The target is a nucleotidyltransferase domain-containing protein from Ignavibacteriota, possibly just one domain of it. Its site combines helical tyrosines, a lysine-rich loop, and strands bearing acidic and hydrophobic side chains. The binder is an antibody Fv. All structures and outcomes here are model predictions, untested by experiment.

Target sequence: MVTEKEKILKFLNNNKLKLSQDFGVDKIGLFGSYLNNSQNENSDVDILIEVRKEFKKYNYYYELKKFLETNIDKEVDIVYKDAINPLINMEIQKDIVYV

Starting design: VH: EVQLVESGGGLIQPGGSLRLSCAASGLTLRSYYMSWVRQAPGKGLEWVSVILNPYITNYADSVKGRFTISRDNSKNTLYLQMNSLRAEDTAVYYCARNGGEKVSWGQGTLVTVSS VL: DIQMTQSPSSLSASVGDRVTITCQASQDNGQPANWYQQKPGKAPKLLIYDNNKLKTGVPSRFSGSGSGTDFTFTISSLQPEDIATYYCQQDEIPSMTFGQGTRLEIK

In silico complex, binder last:
């Protein structure tokens, strides 16, 4: 049986080149309820990214979010590691899987 | 057609609180970076706050600790909670969608802070 | 904290003139500039995004260029309806910055 976590991680891994080339993504990881299999019907997929600086603009955020949601068929929260409180990042790092 | 409609402005005394609302139609707020931008009478545009999702919110230094941005996706509405208001917060407040060519602005709501 | 400094703060020009407004960022954050037009009592309108891309429906007399910290906005042939205040702006997640504005008037 393939969990939602496994489907999402496989999609991200299979698309690493596109994510890097089209969206400047250097690192990408899954965290939150979809990582620990505690999601419900209202849960968003939580994804942490690190991007090259020229890709930290709002049009790329929109296009990346659209790409992920279309292909994962779920709502996605994109989190820029360098745009959050370091303490929040420390909590995320306790339970994250990078691809 | 995209519409962003601000409300909740008015006259308030220094130290008071107001909550601004921005109702969206023709777009789904959760898909975009949403911001508040203000303009004091006769002055330029000043960014106030941004929200991408529950993890990423940010504020201009002049309002940090006093203002809180939030979003209710079920109502497709953006909020700005403004506490400890000061005279220098007097401005027209715009809500805006950002994202390259997909920029949209509301008409603004006037907040006046005076004794 | 990036600051955007526009020049000039105001200018007057005649219909048909070429008008140039410049904007300087206090440091190079790798971001392009966007340019807005605002008429009295109205919300700002985006004209140019990503330095030199014209928003759909904006007349071709408007253009922009720039790189690094120096950005330029040009109206090739000023029209009466171009009376407005113009702002440069940069996005950088999780913030944004506007220039102080340039008032443009017809002589």
């Amino acid at each position: 049986m393939v969990t939602e976590k496994e489907k999402i991680l496989k999609f991200l891994n299979n698309n690493k080149l596109k994510l890097s080339q089209d969206f400047g993504v250097d690192k990408i990881g899954l965290f939150g309820s979809y990582l620990n299999n505690s999601q419900n019907e209202n849960s968003d997929v939580d994804i942490l990214i690190e991007v090259r600086k020229e890709f930290k603009k709002y049009n790329y955020y929109y296009e990346l979010k659209k790409f992920l949601e279309t292909n994962i068929d779920k709502e996605v929260d994109i989190v820029y590691k360098d745009a959050i409180n370091p303490l929040i990042n420390m909590e995320i790092q306790k339970d994250i899987v990078y691809v | 057609e995209v519409q962003l409609v601000e409300s909740g402005g008015g006259l308030i005394q220094p130290g008071g609180s107001l909550r601004l609302s921005c109702a969206a139609s023709g777009l789904t707020l959760r898909s975009y970076y949403m911001s508040w931008v203000r303009q004091a009478p006769g002055k330029g545009l000043e960014w106030v706050s941004v929200i991408l999702n529950p993890y990423i919110t940010n504020y201009a230094d002049s309002v940090k600790g006093r203002f809180t941005i939030s979003r209710d996706n079920s109502k497709n509405t953006l909020y700005l909670q403004m506490n400890s208001l000061r005279a220098e917060d007097t401005a027209v407040y715009y809500c805006a969608r950002n994202g390259g060519e997909k920029v949209s602005w509301g008409q603004g709501t006037l907040v006046t802070v005076s004794s | 904290d990036i600051q955007m400094t526009q020049s000039p703060s105001s200018l007057s020009a005649s219909v048909g003139d070429r008008v140039t407004i410049t904007c300087q960022a206090s440091q190079d954050n790798g971001q392009p500039a966007n340019w807005y037009q605002q008429k009295p009592g109205k919300a700002p309108k985006l004209l140019i995004y990503d330095n030199n891309k014209l928003k759909t429906g904006v007349p071709s007399r408007f253009s922009g260029s720039g790189s690094g910290t120096d950005f330029t906005f040009t109206i090739s042939s000023l029209q009466p309806e171009d009376i407005a205040t113009y702002y440069c702006q940069q996005d950088e997640i999780p913030s944004m910055t506007f220039g102080q504005g340039t008032r443009l008037e017809i002589k």

Numbering is sequential along each chain. Binder residues carry VH or VL; all others belong to the target. At the start, VH faces Y58, Y61, Y62 and the strand residues D77 to Y80, while VL meets K56, K57 and Y58.

## Trial 1

With VH S31N and VH Y55R, the Fv is predicted to associate about as readily as the starting design, which remains the current lead. VH Y55 packs against F31, D46 and V79 and hydrogen-bonds to D46. Arginine instead forms salt bridges with D46 and D77 and touches I88, plausibly an even trade on this mixed acidic and hydrophobic surface. VH 31 stays peripheral.

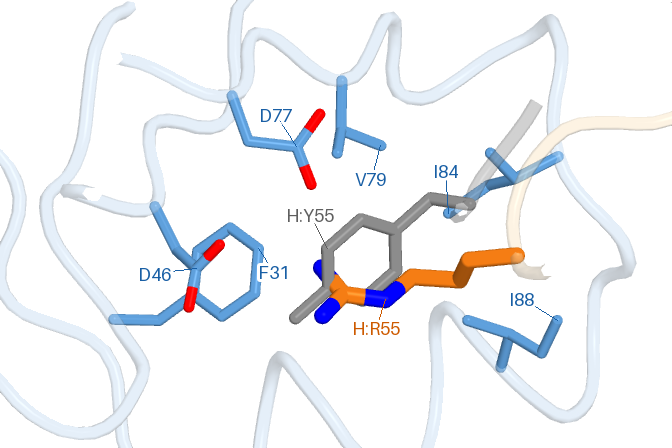
VH Y55R near F31, D46, D77 and V79, with the old side chain gray, the new one orange and target residues blue. The close-ups each come from a single predicted structure, whose polar contacts are dashed; the text counts only contacts that most of the models share.

## Trial 2

VH N53W with VL Q31D is a probable large impairment. VH N53 rests on D77 and hydrogen-bonds to the I78 backbone, whereas tryptophan finds no stable contact. VL D31 exchanges a hydrogen bond to the K53 backbone for a salt bridge with K57. Losing the small polar link to the strand is a plausible cause, though the mutations are not separated.

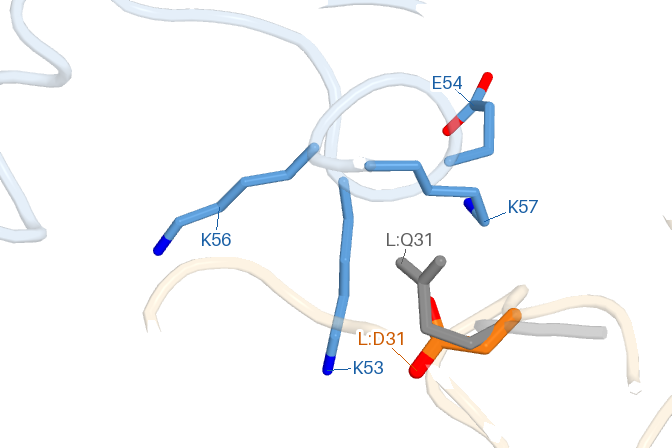
VL Q31D beside K53, E54, K56 and K57.

## Trial 3

Against the current lead, VH Y33L with VH K102L roughly ties on predicted affinity and is not kept. Leucine at VH 33 preserves packing on Y58 but cannot supply the tyrosine's hydrogen bond. Leucine at VH 102 lies against Y62, as lysine does. Nonpolar contact with these rings may be sufficient.

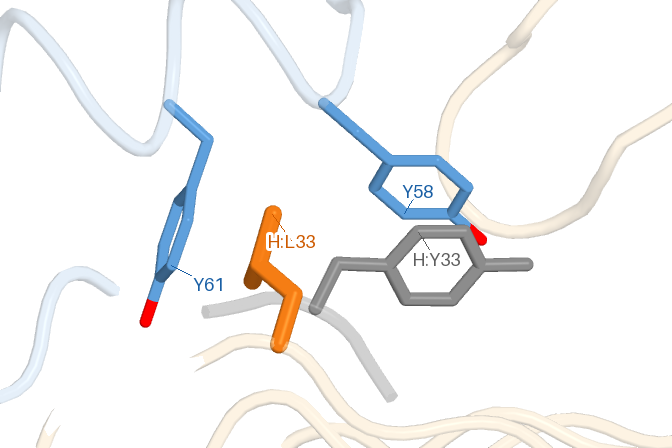
VH Y33L beside Y58 and Y61.

## Trial 4

VH L52R with VL P94F gives a large loss in computed affinity. VH L52 packs against Y61 and Y80. Arginine keeps Y61 and reaches D77, but leaves Y80 and brings positive charge near K65. VL F94 adds Y80 to the proline's contact with A83. Nearby, VH N53 loses its bond to I78, suggesting that a long, charged neighbour unsettles the loop.

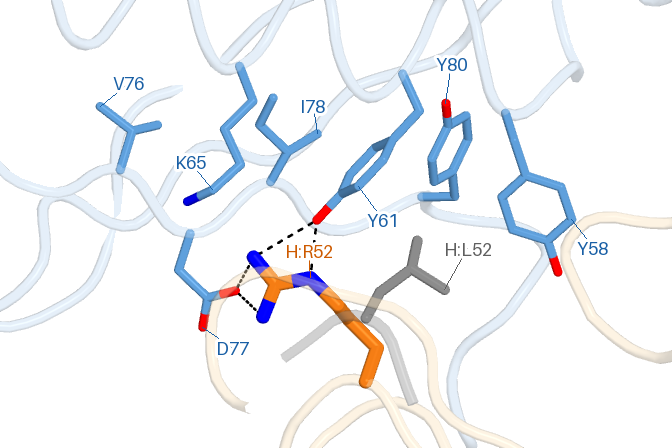
VH L52R among Y61, K65, D77 and Y80.

## Trial 5

The short version for VL G30I with VL I93L: likely worse binding. VL I93 nestles among K56, K57, Y58 and Y80, with its backbone hydrogen-bonded to K56. Leucine keeps the packing and the backbone pairing, but another bond to K56 goes. VL I30 adds contact with E54. Either altered branching or lost glycine flexibility could matter; these modest contact changes do not settle it.

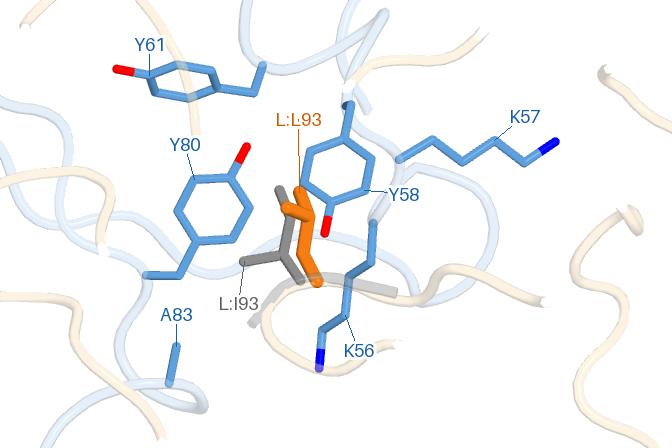
VL I93L among K56, K57, Y58 and Y80.

## Trial 6

In this model, VH N53K with VL I93W leaves the Fv far worse at binding. Lysine makes salt bridges with D46 and D77 but gives up the asparagine's bond to I78. Tryptophan lies against Y58, Y61 and Y80, abandoning K56 and K57. Added charge pairing and aromatic bulk apparently cannot replace the close fit to the target's backbone.

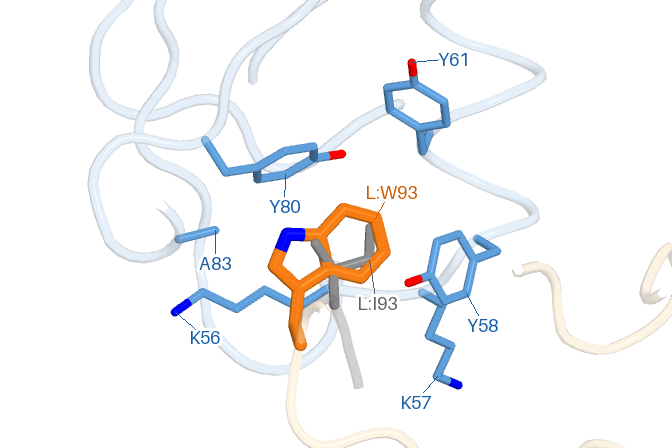
VL I93W near K56, K57, Y58, Y61 and Y80.

## Trial 7

With VH N98P and VL P32L, the Fv is predicted to associate far more readily, and this becomes the current lead. VH N98 only grazes Y58 and VL P32 packs on K57; neither replacement holds a steady contact. Elsewhere, VH V50 meets Y58, and VL N29 and VL E92 engage K57, while VL I93 loses one bond to K56. Proline restricts backbone geometry, so adding one and removing another may reshape the loops. The direct contacts do not explain the gain.

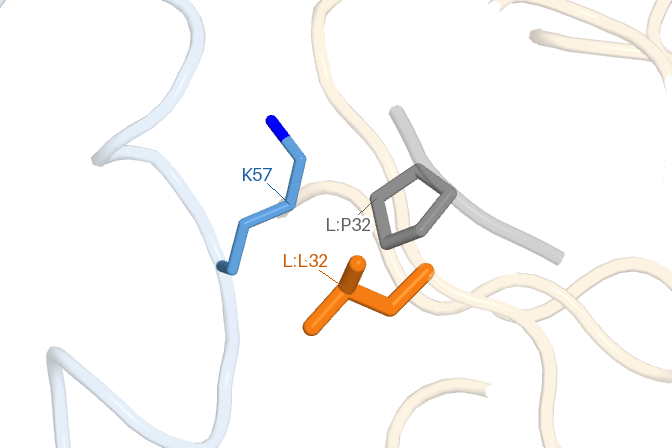
VL P32L near K57.

## Trial 8

VH Y33A with VL M96Q is a probable improvement and becomes the current lead, carrying VH N98P and VL P32L along. VH 33 shifts from packing on Y58 and Y61 to Y58 and Y62, while VL 96 largely withdraws from Y58. VH P98 now packs on Y58, and the backbones of VH P98 and VH G99 hydrogen-bond to Y62 and N59, respectively. Removing bulk may let CDR-H3 settle against the helix, although neither mutation can be credited alone.

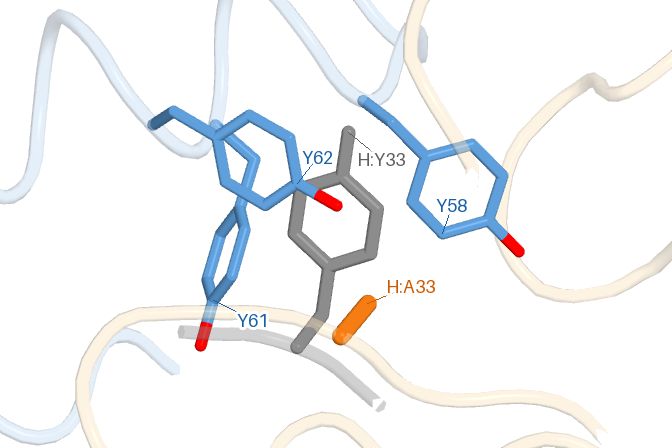
VH Y33A beside Y58, Y61 and Y62.

## Trial 9

Against the current lead, VH G99T with VL G30N about ties on predicted affinity and is set aside. The glycines lose their backbone hydrogen bonds to N59 and K57, respectively. Threonine packs on Y62, while asparagine only brushes E54. A new salt bridge from VL D91 to K57 may help compensate.

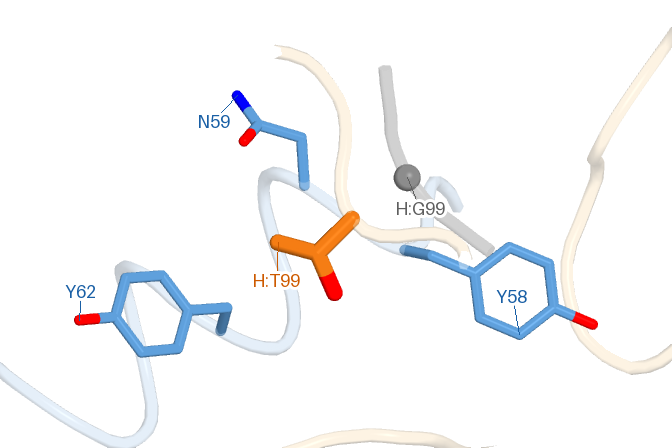
VH G99T near Y58, N59 and Y62.

## Trial 10

VH A33G with VH I56Q gives little change in computed affinity, so the current lead stands. Glycine gives up the alanine's packing on Y58 and Y62. VH I56 covers V79, Y80 and A83, whereas glutamine hydrogen-bonds to the backbones of Y80 and A83. Accessible backbone groups seem to let this patch accept a polar partner too.

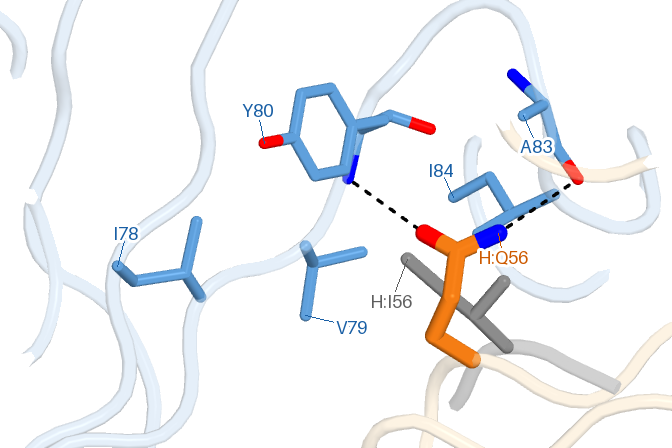
VH I56Q beside V79, Y80 and A83.

## Trial 11

The short version for VL N29S with VL L32Y: likely no change in binding, and neither is kept. VL 29 only skims K53 in either form. VL L32, which rests on K57 in the current lead, becomes a ring touching both K57 and E54. Extra contact with these flexible, charged side chains appears to add little.

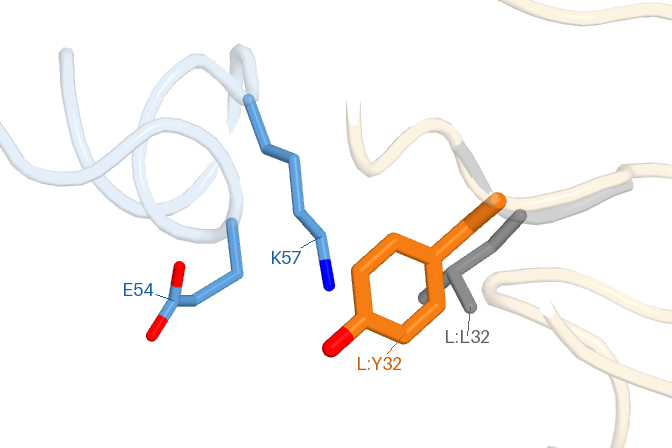
VL L32Y beside E54 and K57.

## Trial 12

In this model, VH L52W with VH P98M leaves the Fv much worse at binding. Tryptophan retains Y58 and Y61 but loses the leucine's Y80 packing and backbone bond to Y61. Methionine preserves the proline's contacts with Y58 and Y62, yet neighbouring VH G99 lets go of N59. Crowding at VH 52, a looser CDR-H3, or both could be responsible.

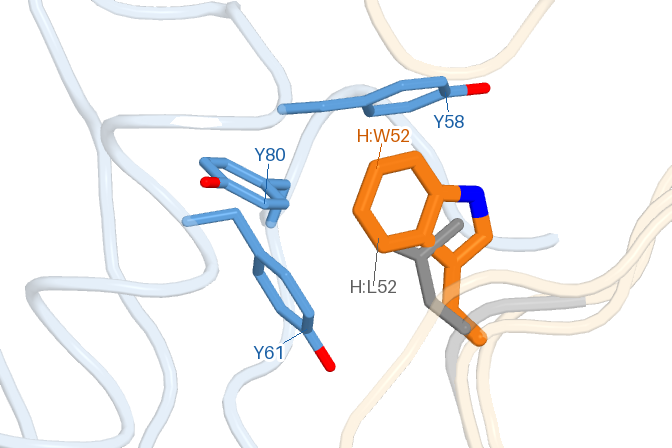
VH L52W among Y58, Y61 and Y80.

## Trial 13

With VH R30Q and VL D50Y, the Fv is predicted to associate about as readily as the current lead, which stays. VH R30 forms salt bridges with D44 and E75 but sits near the like-charged K65. Glutamine sheds both the bridges and the repulsion, hydrogen-bonding to E75. At VL 50, where aspartate has no lasting contact, tyrosine packs on K57 and N59 and bonds to the N59 backbone. Gains and losses may cancel.

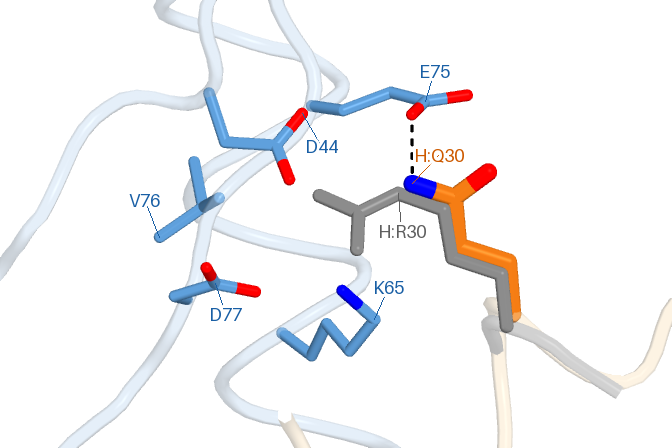
VH R30Q near D44, K65 and E75.

## Trial 14

VL N29T with VL D91P is a probable wash and is not carried forward. VL 29 remains at the fringe of K53, and proline gives up most of the aspartate's contact with Y58. VL D28 picks up K53, while VH G100 takes over the N59 bond from VH G99. The loops seem able to redistribute these contacts at little cost.

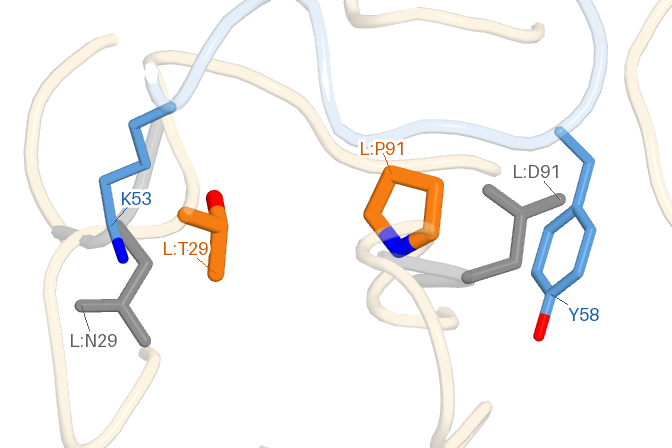
VL D91P and VL N29T near Y58 and K53.

## Trial 15

Against the current lead, VH L52I with VL Q31W roughly ties on predicted affinity and is dropped. Isoleucine keeps Y58 and Y61 but loses Y80 and the backbone bond to Y61. VL 31 goes from grazing K57 to no stable contact. Tryptophan at VH 52 loses the same contacts in trial 12, so those losses alone are unlikely to explain that result. Compact size may matter more.

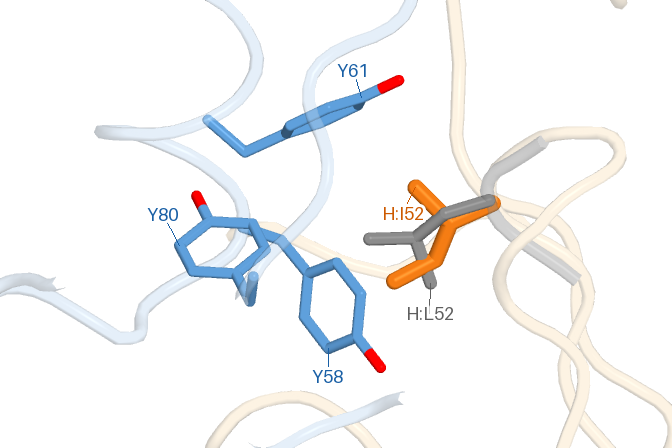
VH L52I among Y58, Y61 and Y80.

## Trial 16

VH Y55M with VL G30K leaves computed affinity about level, and the current lead is unchanged. Methionine preserves packing on F31 and V79 without the tyrosine's hydrogen bond to D46. Lysine trades the glycine's backbone bond to K57 for a salt bridge with E54. Together with trial 1, this suggests that VH 55 has several ways to cover its patch.

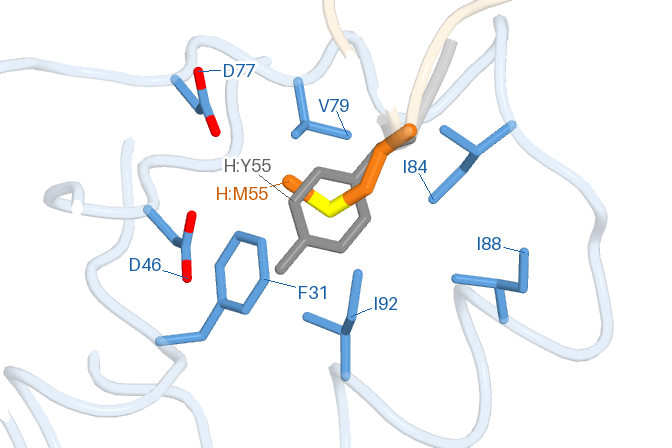
VH Y55M near F31, D46 and V79.

## Trial 17

The short version for VH N53I with VL I93Y: likely far worse binding, so neither is kept. Isoleucine has no side-chain hydrogen-bond donor for I78 and makes only glancing contact with the strand, while VH Y55 loses F31 and its bond to D46. Tyrosine keeps the backbone pairing with K56 but loses the other K56 bond and the Y61 contact. As in trial 6, the two positions change together, so their costs cannot be separated.

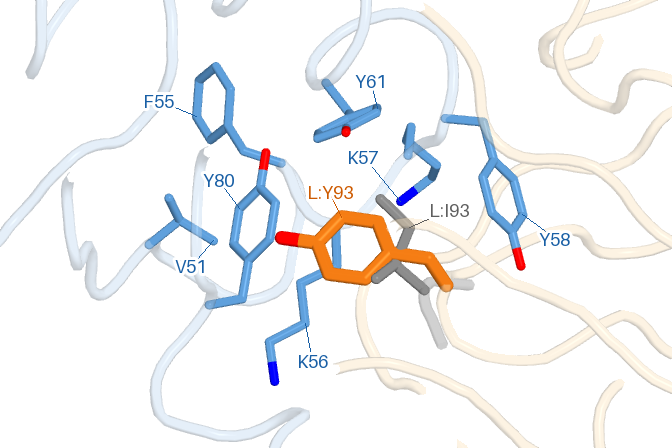
VL I93Y among K56, K57, Y58, Y61 and Y80.

## The overall best design

The best design comes from trial 8 and carries VH Y33A, VH N98P, VL P32L and VL M96Q. It is predicted to bind far better than the start, with a confidently modelled interface.

Final design: VH: EVQLVESGGGLIQPGGSLRLSCAASGLTLRSYAMSWVRQAPGKGLEWVSVILNPYITNYADSVKGRFTISRDNSKNTLYLQMNSLRAEDTAVYYCARPGGEKVSWGQGTLVTVSS VL: DIQMTQSPSSLSASVGDRVTITCQASQDNGQLANWYQQKPGKAPKLLIYDNNKLKTGVPSRFSGSGSGTDFTFTISSLQPEDIATYYCQQDEIPSQTFGQGTRLEIK

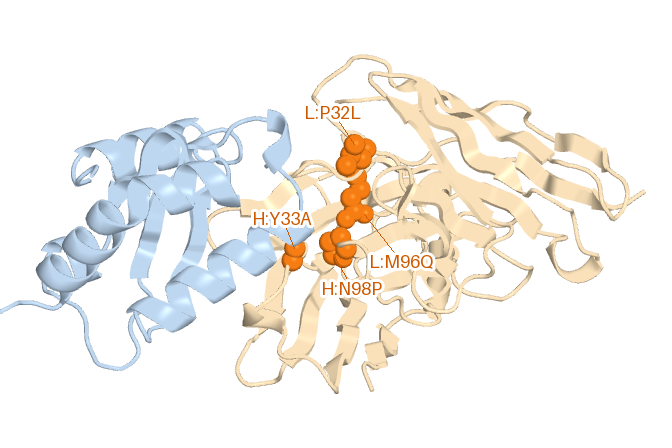
The whole final complex, with the target pale blue, the binder pale orange and side chains that differ from the start as orange spheres.

## What this target wants

The predictions favor compact side chains around Y58, Y61, Y62 and Y80. That means leucine or isoleucine at VH 52, and alanine at VH 33 alongside proline at VH 98, with the CDR-H3 backbone close to the helix. Leucine at VL 32 and glutamine at VL 96 belong to this combination, though every mutation is assessed in a pair.

They also favor asparagine at VH 53, bonded to the I78 backbone, and isoleucine at VL 93, paired with the K56 backbone and packed against the tyrosines. Every variant replacing either is predicted to bind worse.

The surrounding positions appear more permissive. VH 55 accepts tyrosine, methionine or arginine, VH 56 isoleucine or glutamine, and VH 30 arginine or glutamine, while much of CDR-L1 tolerates substitution. The predictions argue against arginine or tryptophan at VH 52, aromatic bulk at VL 93, and salt bridges gained at the expense of the bond to I78.